# Shaping an antibody Fv against a Nudix hydrolase domain

The starting design is an antibody Fv that sits across strands and neighbouring loops of a Nudix hydrolase domain from Desulfoluna. Every structure and binding outcome here is computed, not measured.

Target: MIISLNIAKAVITDGQNILMLMKEYDNGHTLYTLPGGRQKAGETLEEAVVREVHEEVAATVNVLGLLGVYEHSHPARKDPEITQHHVEFAFLCELNEPYDPVMGHTPDPHQVSVEWVSRQSLQKLTLHPEELEGFLKAFKLPDPPVYLGHIS

Starting design: VH: QVQLVESGPALVKPTQTLTLTCSFSGFSLSNDLLSISWIRQPPGKALEWLALIFSFDGKFYSSSLKTRLTISKDTSKSQVVLTMTNMDPVDTATYYCARKRSGGRTGGRGFDLWGRGTLVTVSS VL: QPVLTQPPSASGTPGQRVTISCSGSSSNIGRNAVSWYQQVPGTAPKLLIYGNKYRPSGVPDRFSGSKSATSASLAISGLQSEDEADYYCAARDSSSTITWVFGGGTKLTVL

The predicted pose of the binder on its target:
């Protein structure tokens, strides 16, 4: 069985650094990934990314636009006979308020810290997905915008 | 030296299109997340934000003026251009370009670099 | 009409402390950092305060900023004659699209 999910991800940046989640697994492996999570019923994707950022890293952001969309699939954690197909929407975000990195009240599984990561140092890190390195070094908003938000 | 310089006509007739150029030096739009805005000030009145363009090409406009405004950049010339259509005497103002750096830990650095401004008079 | 409301004027004598208020809404000051600008007549604005309370290099520490709920305040302690200028607050507005809004300005007179 395949279940499709919309995932909103945040690229929170000042241009030189990107705010990332560091995850640590039992074997000592560490991974860096973007904040974000599932779109809930009744939310726009922008609302989902703002909520997920607040939940995971206790920050508030403005969404500047959609950078890109990528897809991947994996077995569901609670039922490996279910394949979850993720459609992930990466939004460029900017912090609204002064912020020092801190864990949110609803952290992502295996999340151990929230860190500013230098864009120049991405190749030194294990990123999930690994394609983030190229993506985060050379992103650009479409002109004209491709994400129009909620339209009536 | 880090600076912004506005250029354009000092006098424009009603209904004409205004084109303003912001020339910048001492920094680049290529590798930084920053924006250039146009902000105007009618004589004796408050500042009014008009438009911005990000280094990554995102464009945003004042809600009340968006049908009259177009912002663009030419990275090879280190310029940002504003076009404003259907000029009216109420649009008489000093027009500034200003740089805003995107925030990290501080939530943004505000408009930290301003040009000297250029007065545009709209008169028949 | 400016989206952010400031008193149109303020005054003080040298050495005094003066505060300038800036009132906004939940879509601007309530969720976005405030910046403050000084404008000497005939010149371009100059950044005084960003991120609600931080000073850029070269701004004296007698200038301070604060924010509470949907209001912000600029304080000038040890007032000097050179502080006579117009002062503007600004913030992003996040209601439906990204815009920037300025206060109407406060003319500070040093008596």
């Amino acid at each position: 069985m395949i279940i499709s999910l919309n995932i909103a991800k945040a690229v929170i940046t000042d241009g030189q650094n990107i705010l990332m989640l560091m995850k640590e697994y039992d074997n000592g492996h560490t991974l860096y990934t973007l904040p974000g999570g599932r779109q809930k019923a009744g939310e726009t994707l922008e609302e989902a990314v703002v909520r997920e950022v607040h939940e995971e890293v206790a920050a508030t952001v403005n969404v500047l636009g959609l950078l890109g969309v990528y897809e991947h699939s994996h077995p569901a954690r609670k039922d490996p006979e279910i394949t979850q197909h993720h459609v992930e929407f990466a939004f460029l975000c900017e912090l609204n308020e002064p912020y020092d990195p801190v864990m949110g009240h609803t952290p992502d599984p295996h999340q151990v810290s929230v860190e500013w990561v230098s864009r120049q140092s991405l190749q030194k890190l294990t990123l999930h997905p690994e394609e983030l390195e190229g993506f985060l070094k050379a992103f650009k908003l479409p002109d004209p915008p491709v994400y129009l938000g909620h339209i009536s | 030296q880090v600076q912004l310089v506005e250029s354009g006509p000092a006098l424009v007739k009603p209904t004409q299109t205004l084109t303003l150029t912001c020339s910048f030096s001492g920094f680049s739009l290529s590798n930084d997340l920053l924006s250039i805005s146009w902000i105007r000030q009618p004589p004796g009145k408050a500042l009014e934000w008009l438009a911005l363009i990000f280094s990554f090409d995102g464009k945003f406009y004042s809600s009340s003026l968006k049908t009259r405004l177009t912002i663009s950049k030419d990275t090879s010339k280190s310029q940002v251009v504003l076009t404003m259509t259907n000029m009216d005497p109420v649009d008489t103002a000093t027009y500034y370009c200003a740089r805003k750096r995107s925030g990290g830990r501080t939530g943004g650095r505000g408009f930290d670099l301003w040009g000297r401004g250029t007065l545009v008079t709209v008169s028949s | 009409q400016p989206v952010l409301t400031q008193p149109p004027s303020a005054s003080g004598t040298p050495g005094q402390r003066v505060t300038i208020s800036c009132s906004g809404s939940s879509s601007n000051i309530g969720r976005n950092a405030v910046s403050w600008y000084q404008q000497v007549p005939g010149t371009a604005p100059k950044l005084l305060i960003y991120g609600n309370k931080y000073r850029p290099s070269g701004v004296p520490d007698r200038f301070s900023g604060s924010k509470s709920a949907t209001s912000a305040s600029l304080a000038i302690s040890g007032l000097q004659s050179e502080d006579e200028a117009d002062y503007y607050c600004a913030a992003r507005d996040s209601s439906s699209t990204i815009t920037w809004v300025f206060g109407g300005g406060t003319k500070l007179t040093v008596l």

Numbering is sequential along each chain. Binder residues carry VH or VL, and all others belong to the target.

CDR-H1 meets Asp14 and Gln16, while CDR-H2 reaches Lys140, Leu141 and Asp143. VH Phe54 and VL Ile98 rest against Leu64, and VH Lys100 in CDR-H3 pairs with Glu94. Each variant is built on, and compared with, the best design so far, called the template.

## Leu64, Glu94 and the Trp116 edge

What follows from VH Leu33→Tyr / VH Phe54→Ala / VL Ser94→Leu? The leucine lies against Asp14, the phenylalanine against Leu64, and the serine has no steady partner.

Prediction: The calculation strongly disfavors this variant and finds no reliable pose, so the template stays. Stripping the ring from Leu64 may cost hydrophobic contact, though any of the changes could be responsible.

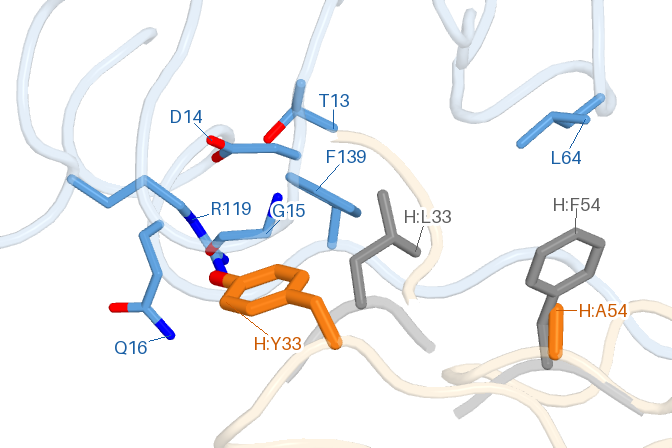
VH Leu33→Tyr / VH Phe54→Ala laid onto the template's pose near Asp14 and Leu64, with old side chains gray, new ones orange and target residues blue. Dashes in these pictures mark polar contacts in a single prediction; a bond that most other predictions lack is treated as absent in the text.

How does VH Arg105→Ile / VL Ala33→Ser fare? The arginine touches Trp116 and shares a backbone hydrogen bond with Tyr99, while the alanine grazes Asn96.

Prediction: This variant is predicted to bind more tightly and becomes the template. VH Ile105 nestles against Asn17 and Trp116, its backbone bonding to Asp14, while VL Ser33 only brushes Asn96 and Glu97. VH Gly103 gains a backbone bond with Leu95, and VH Asp57 loses its salt bridge with Lys140. A resettled CDR-H3 may explain the gain.

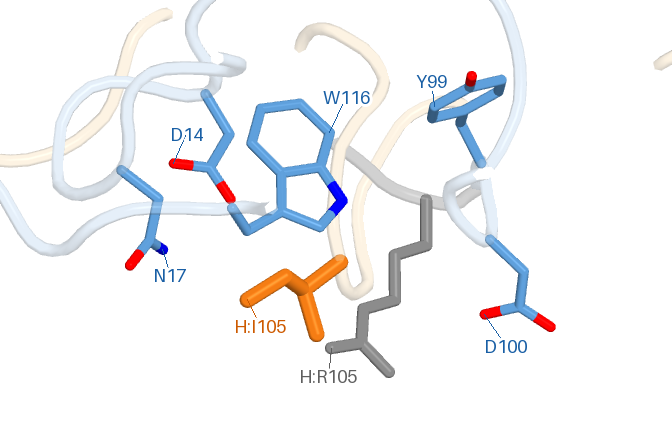
VH Arg105→Ile beside Asp14, Asn17, Tyr99 and Trp116.

What about VH Lys100→Asn / VL Ser33→Arg? The lysine forms a salt bridge with Glu94, and the serine skims Asn96 and Glu97.

Prediction: Binding is predicted to be much weaker, with no dependable pose, and neither change is kept. Short, neutral asparagine cannot replace the salt bridge, a plausible cause, although the arginine might also crowd the interface.

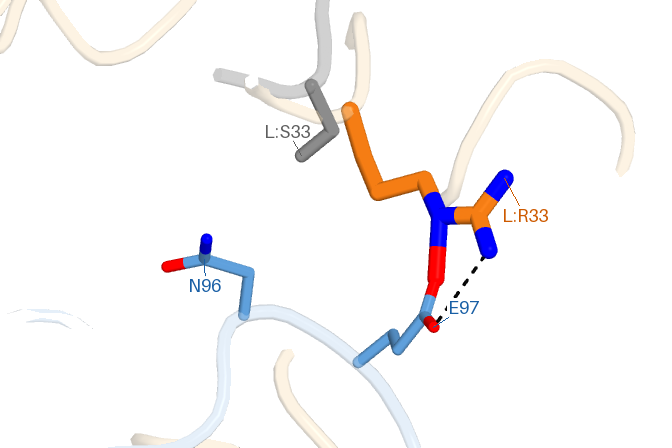
VL Ser33→Arg beside Asn96 and Glu97.

VH Ile105 contacts Asp14, Asn17 and Trp116, while VL Arg92 in CDR-L3 touches Asn62 and pairs with Glu94. What does VH Ile105→Phe / VL Arg92→Ile do?

Prediction: The pair is strongly disfavored and discarded. The Fv cannot be placed with confidence, perhaps because the rigid ring fits poorly or because Glu94 loses a positive partner.

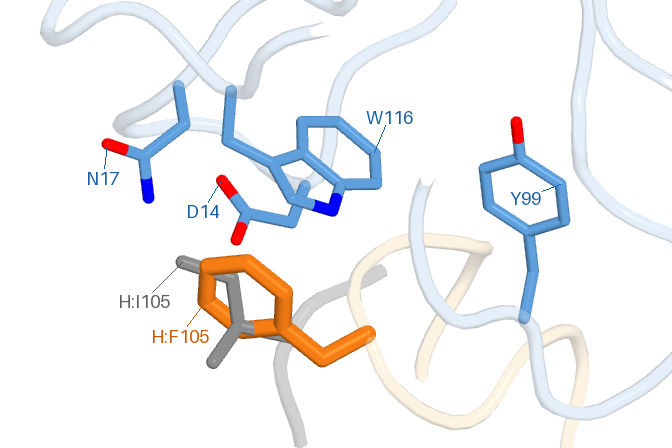
VH Ile105→Phe among Asp14, Asn17, Tyr99 and Trp116.

Where does VH Phe54→Leu / VL Asn32→Asp lead? The ring now lies against both Leu64 and Glu94, and the asparagine grazes Asn62 and Asn96.

Prediction: Computed binding is about the same, and the template stands. VH Leu54 still covers Leu64, suggesting that a sizeable hydrophobic side chain suffices, and VL Asp32 remains peripheral. VL Arg92 trades its salt bridge for a hydrogen bond to the Val63 backbone, while VL Tyr54 reaches Glu97.

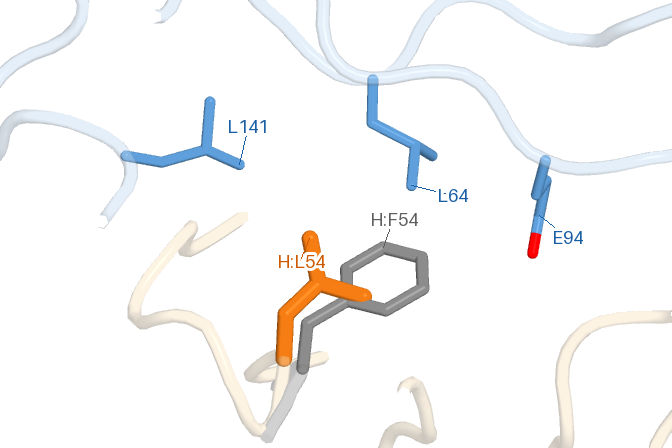
VH Phe54→Leu with Leu64, Glu94 and Leu141.

VH Phe60 in CDR-H2 only just reaches Leu64, as VL Ser94 in CDR-L3 does Asn62. What comes of VH Phe60→Ile / VL Ser94→Ala?

Prediction: The variant is predicted to bind far more weakly, lacks a reliable pose and is dropped. Such faint contacts do not explain the loss.

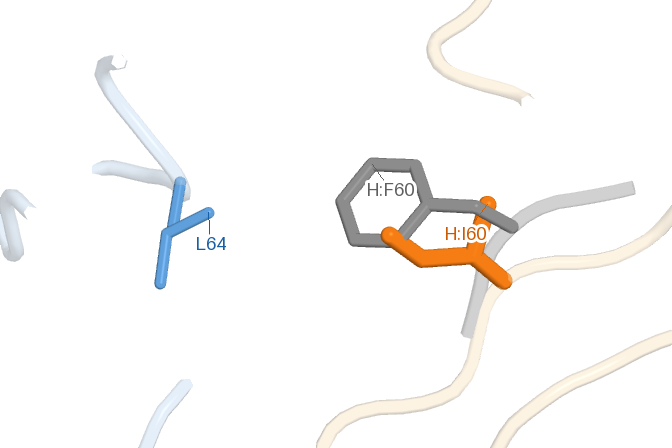
VH Phe60→Ile next to Leu64.

How does CDR-H3 respond to VH Lys100→Tyr / VH Ile105→Tyr? The lysine pairs with Glu94, and the isoleucine meets Asp14, Asn17 and Trp116.

Prediction: The calculation heavily disfavors the pair, leaving the template in place. No convincing pose emerges. Losing the lysine and placing a ring at VH 105 have each accompanied a large loss before, so either may contribute.

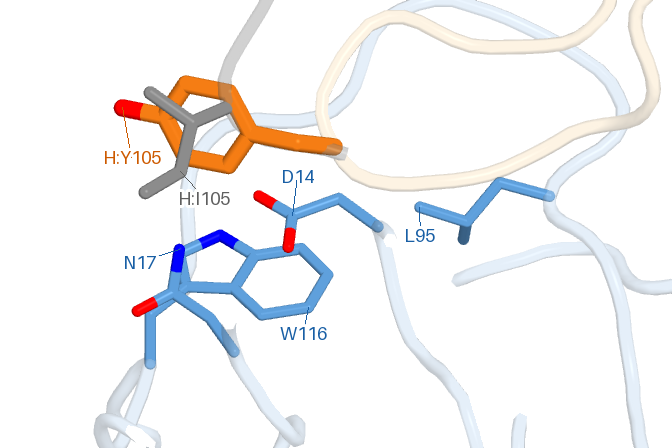
VH Ile105→Tyr near Asp14, Asn17, Leu95 and Trp116.

## Between Asp14 and the Glu94 strand

What is the effect of VH Leu33→Phe / VH Ile105→Arg / VL Asn32→Ser? The leucine touches Thr13, Asp14 and Leu64 and shares a backbone bond with Asp14. The isoleucine contacts Asp14, Asn17 and Trp116, and the asparagine skims Asn62 and Asn96.

Prediction: Tighter binding is expected, and all three changes enter the template. VH Phe33 keeps the leucine's contacts and adds Leu92 and Glu94, so it may fill this largely nonpolar patch better. VH Arg105 regains its Tyr99 bond and pairs with Asp100, while VL Ser32 stays marginal. The backbone bond with Leu95 passes from VH Gly103 to VH Gly108. No single change can be credited.

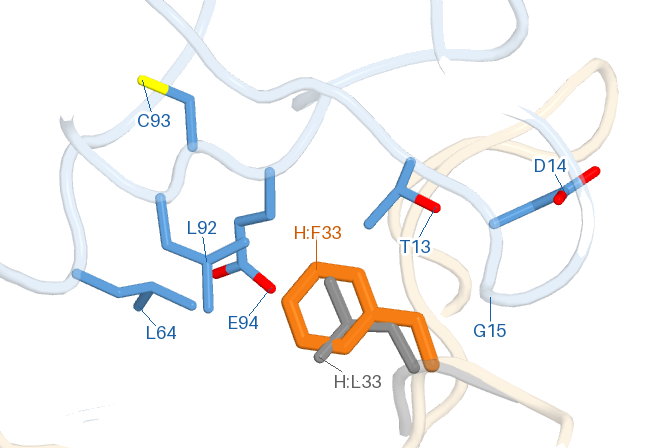
VH Leu33→Phe amid Thr13, Asp14, Leu64, Leu92 and Glu94.

In CDR-H3, VH Ser102 hydrogen-bonds to Glu94, and VH Gly108 bonds to the Leu95 backbone. What happens with VH Ser102→Arg / VH Gly108→Glu?

Prediction: Modelled binding is far weaker, no trustworthy pose is found, and the template is retained. Arginine complements Glu94 in charge, but these long side chains may lack room so close to the strand.

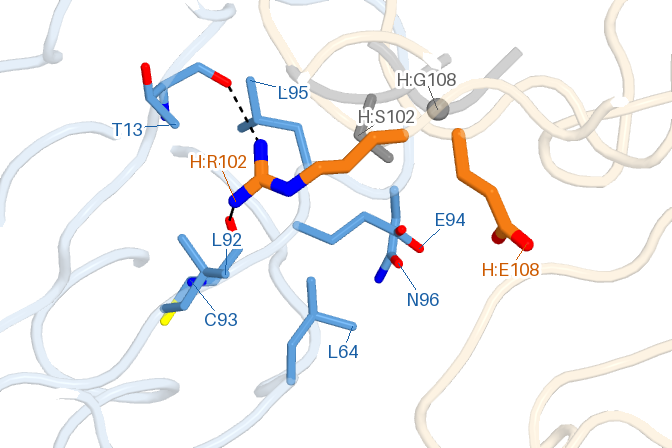
VH Ser102→Arg / VH Gly108→Glu along Leu92, Glu94, Leu95 and Asn96.

And VH Phe54→Gly / VH Ser102→Lys? Here the old residues cover Leu64 and bond to Glu94, respectively.

Prediction: This variant is strongly disfavored too, and is set aside without a credible pose. Glycine may leave Leu64 uncovered, as alanine would and leucine does not, and lysine may be too long for the serine's place.

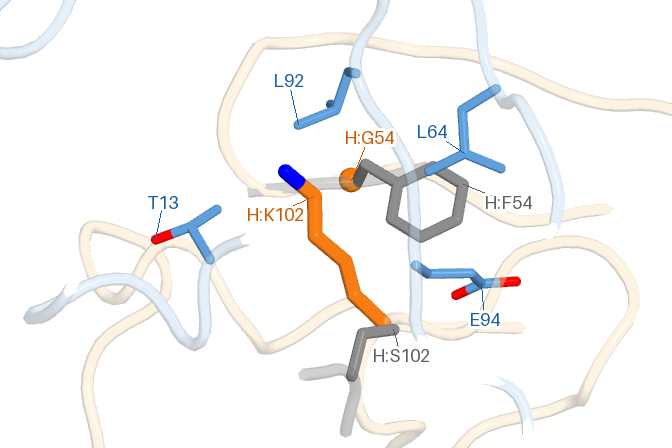
VH Phe54→Gly / VH Ser102→Lys laid onto the template's pose near Leu64 and Glu94.

## The rim at Asn62, Gln16 and Pro98

What does VH Arg109→Leu / VL Arg31→Thr bring? The first arginine, in CDR-H3, has no lasting target contact, and the second, in CDR-L1, brushes Asn62 and Asn96.

Prediction: The calculation favors the pair, which is carried forward. VL Thr31 hydrogen-bonds through its backbone to Asn62, while VH Leu109 has no steady partner. The new bond may help, as may shedding two flexible, largely unpaired charges.

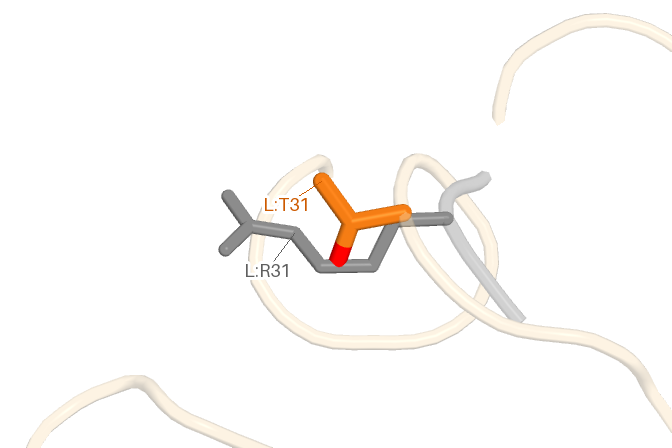
VL Arg31→Thr, with no target residue near enough to be drawn.

How is VH Ser102→Asp / VH Gly107→Ile received? The serine bonds to Glu94, and the glycine lightly meets Leu95, Glu97 and Pro98.

Prediction: The variant is predicted to bind more weakly and is not kept. VH Ile107 rests on Pro98, but VH Asp102 puts a negative charge beside Glu94, and VH Phe56 loses contact with Leu92. Repulsion probably outweighs the added packing.

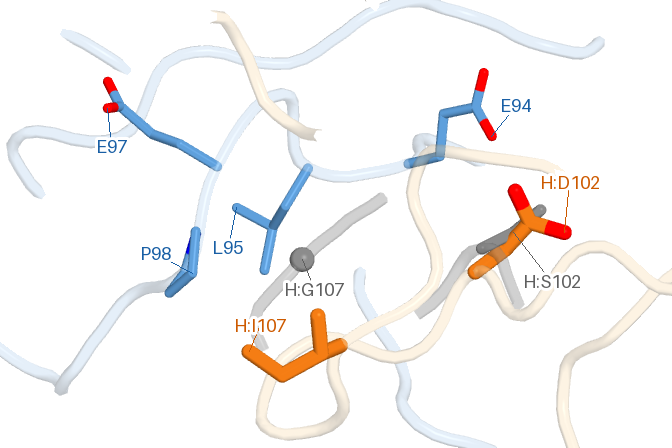
VH Ser102→Asp / VH Gly107→Ile with Glu94, Leu95, Glu97 and Pro98.

VH Asn31 in CDR-H1 grazes Asp14, Gly15 and Gln16, and VH Gly108 holds the backbone bond with Leu95. What results from VH Asn31→Thr / VH Gly108→Pro?

Prediction: Binding is computed to be tighter, making this the template. VH Thr31 stays at the fringe, and VH Pro108, with no amide hydrogen to donate, has no steady contact. VH Arg105 gives up its Tyr99 bond and settles against Asp14, while VH Leu109 reaches Glu97. Proline may stiffen the loop in a useful shape, and the Leu95 bond appears dispensable.

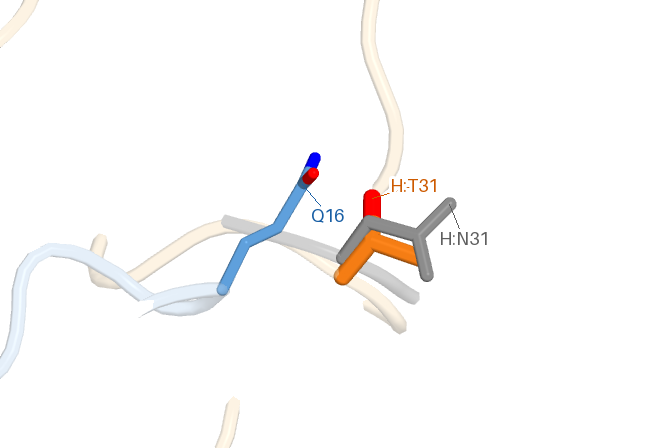
VH Asn31→Thr beside Gln16.

What of VL Ser32→Val / VL Tyr50→Leu / VL Tyr54→Leu? The serine skims Asn62 and Asn96. Framework residue VL Tyr50 lies against Pro98, and VL Tyr54 in CDR-L2 covers Glu97 and Pro98.

Prediction: The calculation strongly disfavors these changes, and the template holds. VL Val32 gains contact with Asn96, but VL Leu50 loses steady contact and VL Leu54 keeps only Pro98. VH Arg105 loses its packing and salt bridge with Asp14, and VL Thr31 its Asn62 bond. Flat aromatic rings often suit proline, so their removal is a likely cause.

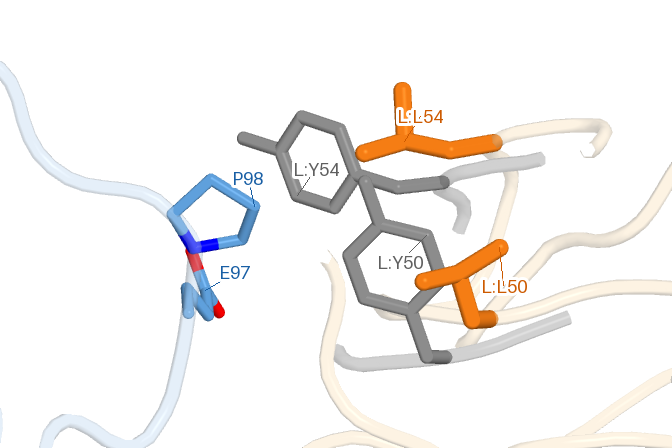
VL Tyr50→Leu / VL Tyr54→Leu against Glu97 and Pro98.

## The whole interface

The best design is the template that acquires VH Asn31→Thr / VH Gly108→Pro. It also carries VH Leu33→Phe / VH Arg109→Leu / VL Arg31→Thr / VL Asn32→Ser / VL Ala33→Ser, and is predicted to bind far more tightly than the start, with a confidently modelled interface.

Final design: VH: QVQLVESGPALVKPTQTLTLTCSFSGFSLSTDFLSISWIRQPPGKALEWLALIFSFDGKFYSSSLKTRLTISKDTSKSQVVLTMTNMDPVDTATYYCARKRSGGRTGPLGFDLWGRGTLVTVSS VL: QPVLTQPPSASGTPGQRVTISCSGSSSNIGTSSVSWYQQVPGTAPKLLIYGNKYRPSGVPDRFSGSKSATSASLAISGLQSEDEADYYCAARDSSSTITWVFGGGTKLTVL

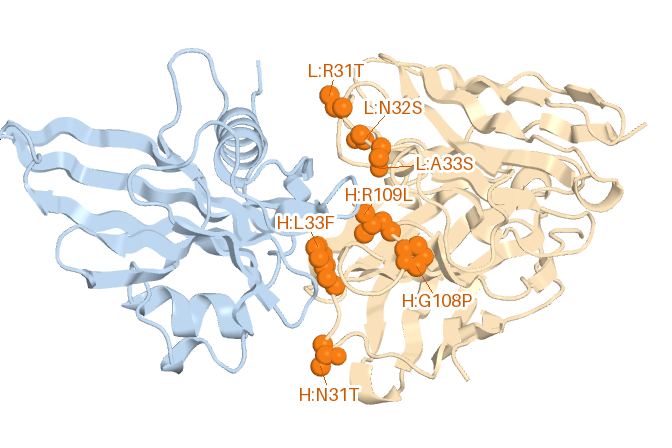
The final complex, with the target pale blue, the binder pale orange and side chains that differ from the start as orange spheres.

Because the changes come in groups, lessons about single positions are inferences. The predictions favor hydrophobic cover for Thr13, Leu64, Leu92 and Phe139, supplied by VH Phe33, VH Phe54, VH Phe56, VL Ile98 and VL Trp100, with leucine apparently tolerated at VH 54.

Around this patch, they favor positive or hydrogen-bonding partners for the target's acids: VH Lys100 and a small VH Ser102 at Glu94, VH Lys59 at Asp143, and VH Arg105 at Asp14, where isoleucine also appears in a favored design. At the rim, they favor VL Tyr50 and VL Tyr54 on Pro98, small polar CDR-L1 residues near Asn62 and Asn96, and proline and leucine at VH 108 and 109.

The disfavored variants suggest avoiding tiny residues at VH 54, long or acidic ones at VH 102 and rings at VH 105, and being wary of replacing VH Lys100, VH Phe60, VL Arg92 or the two VL tyrosines.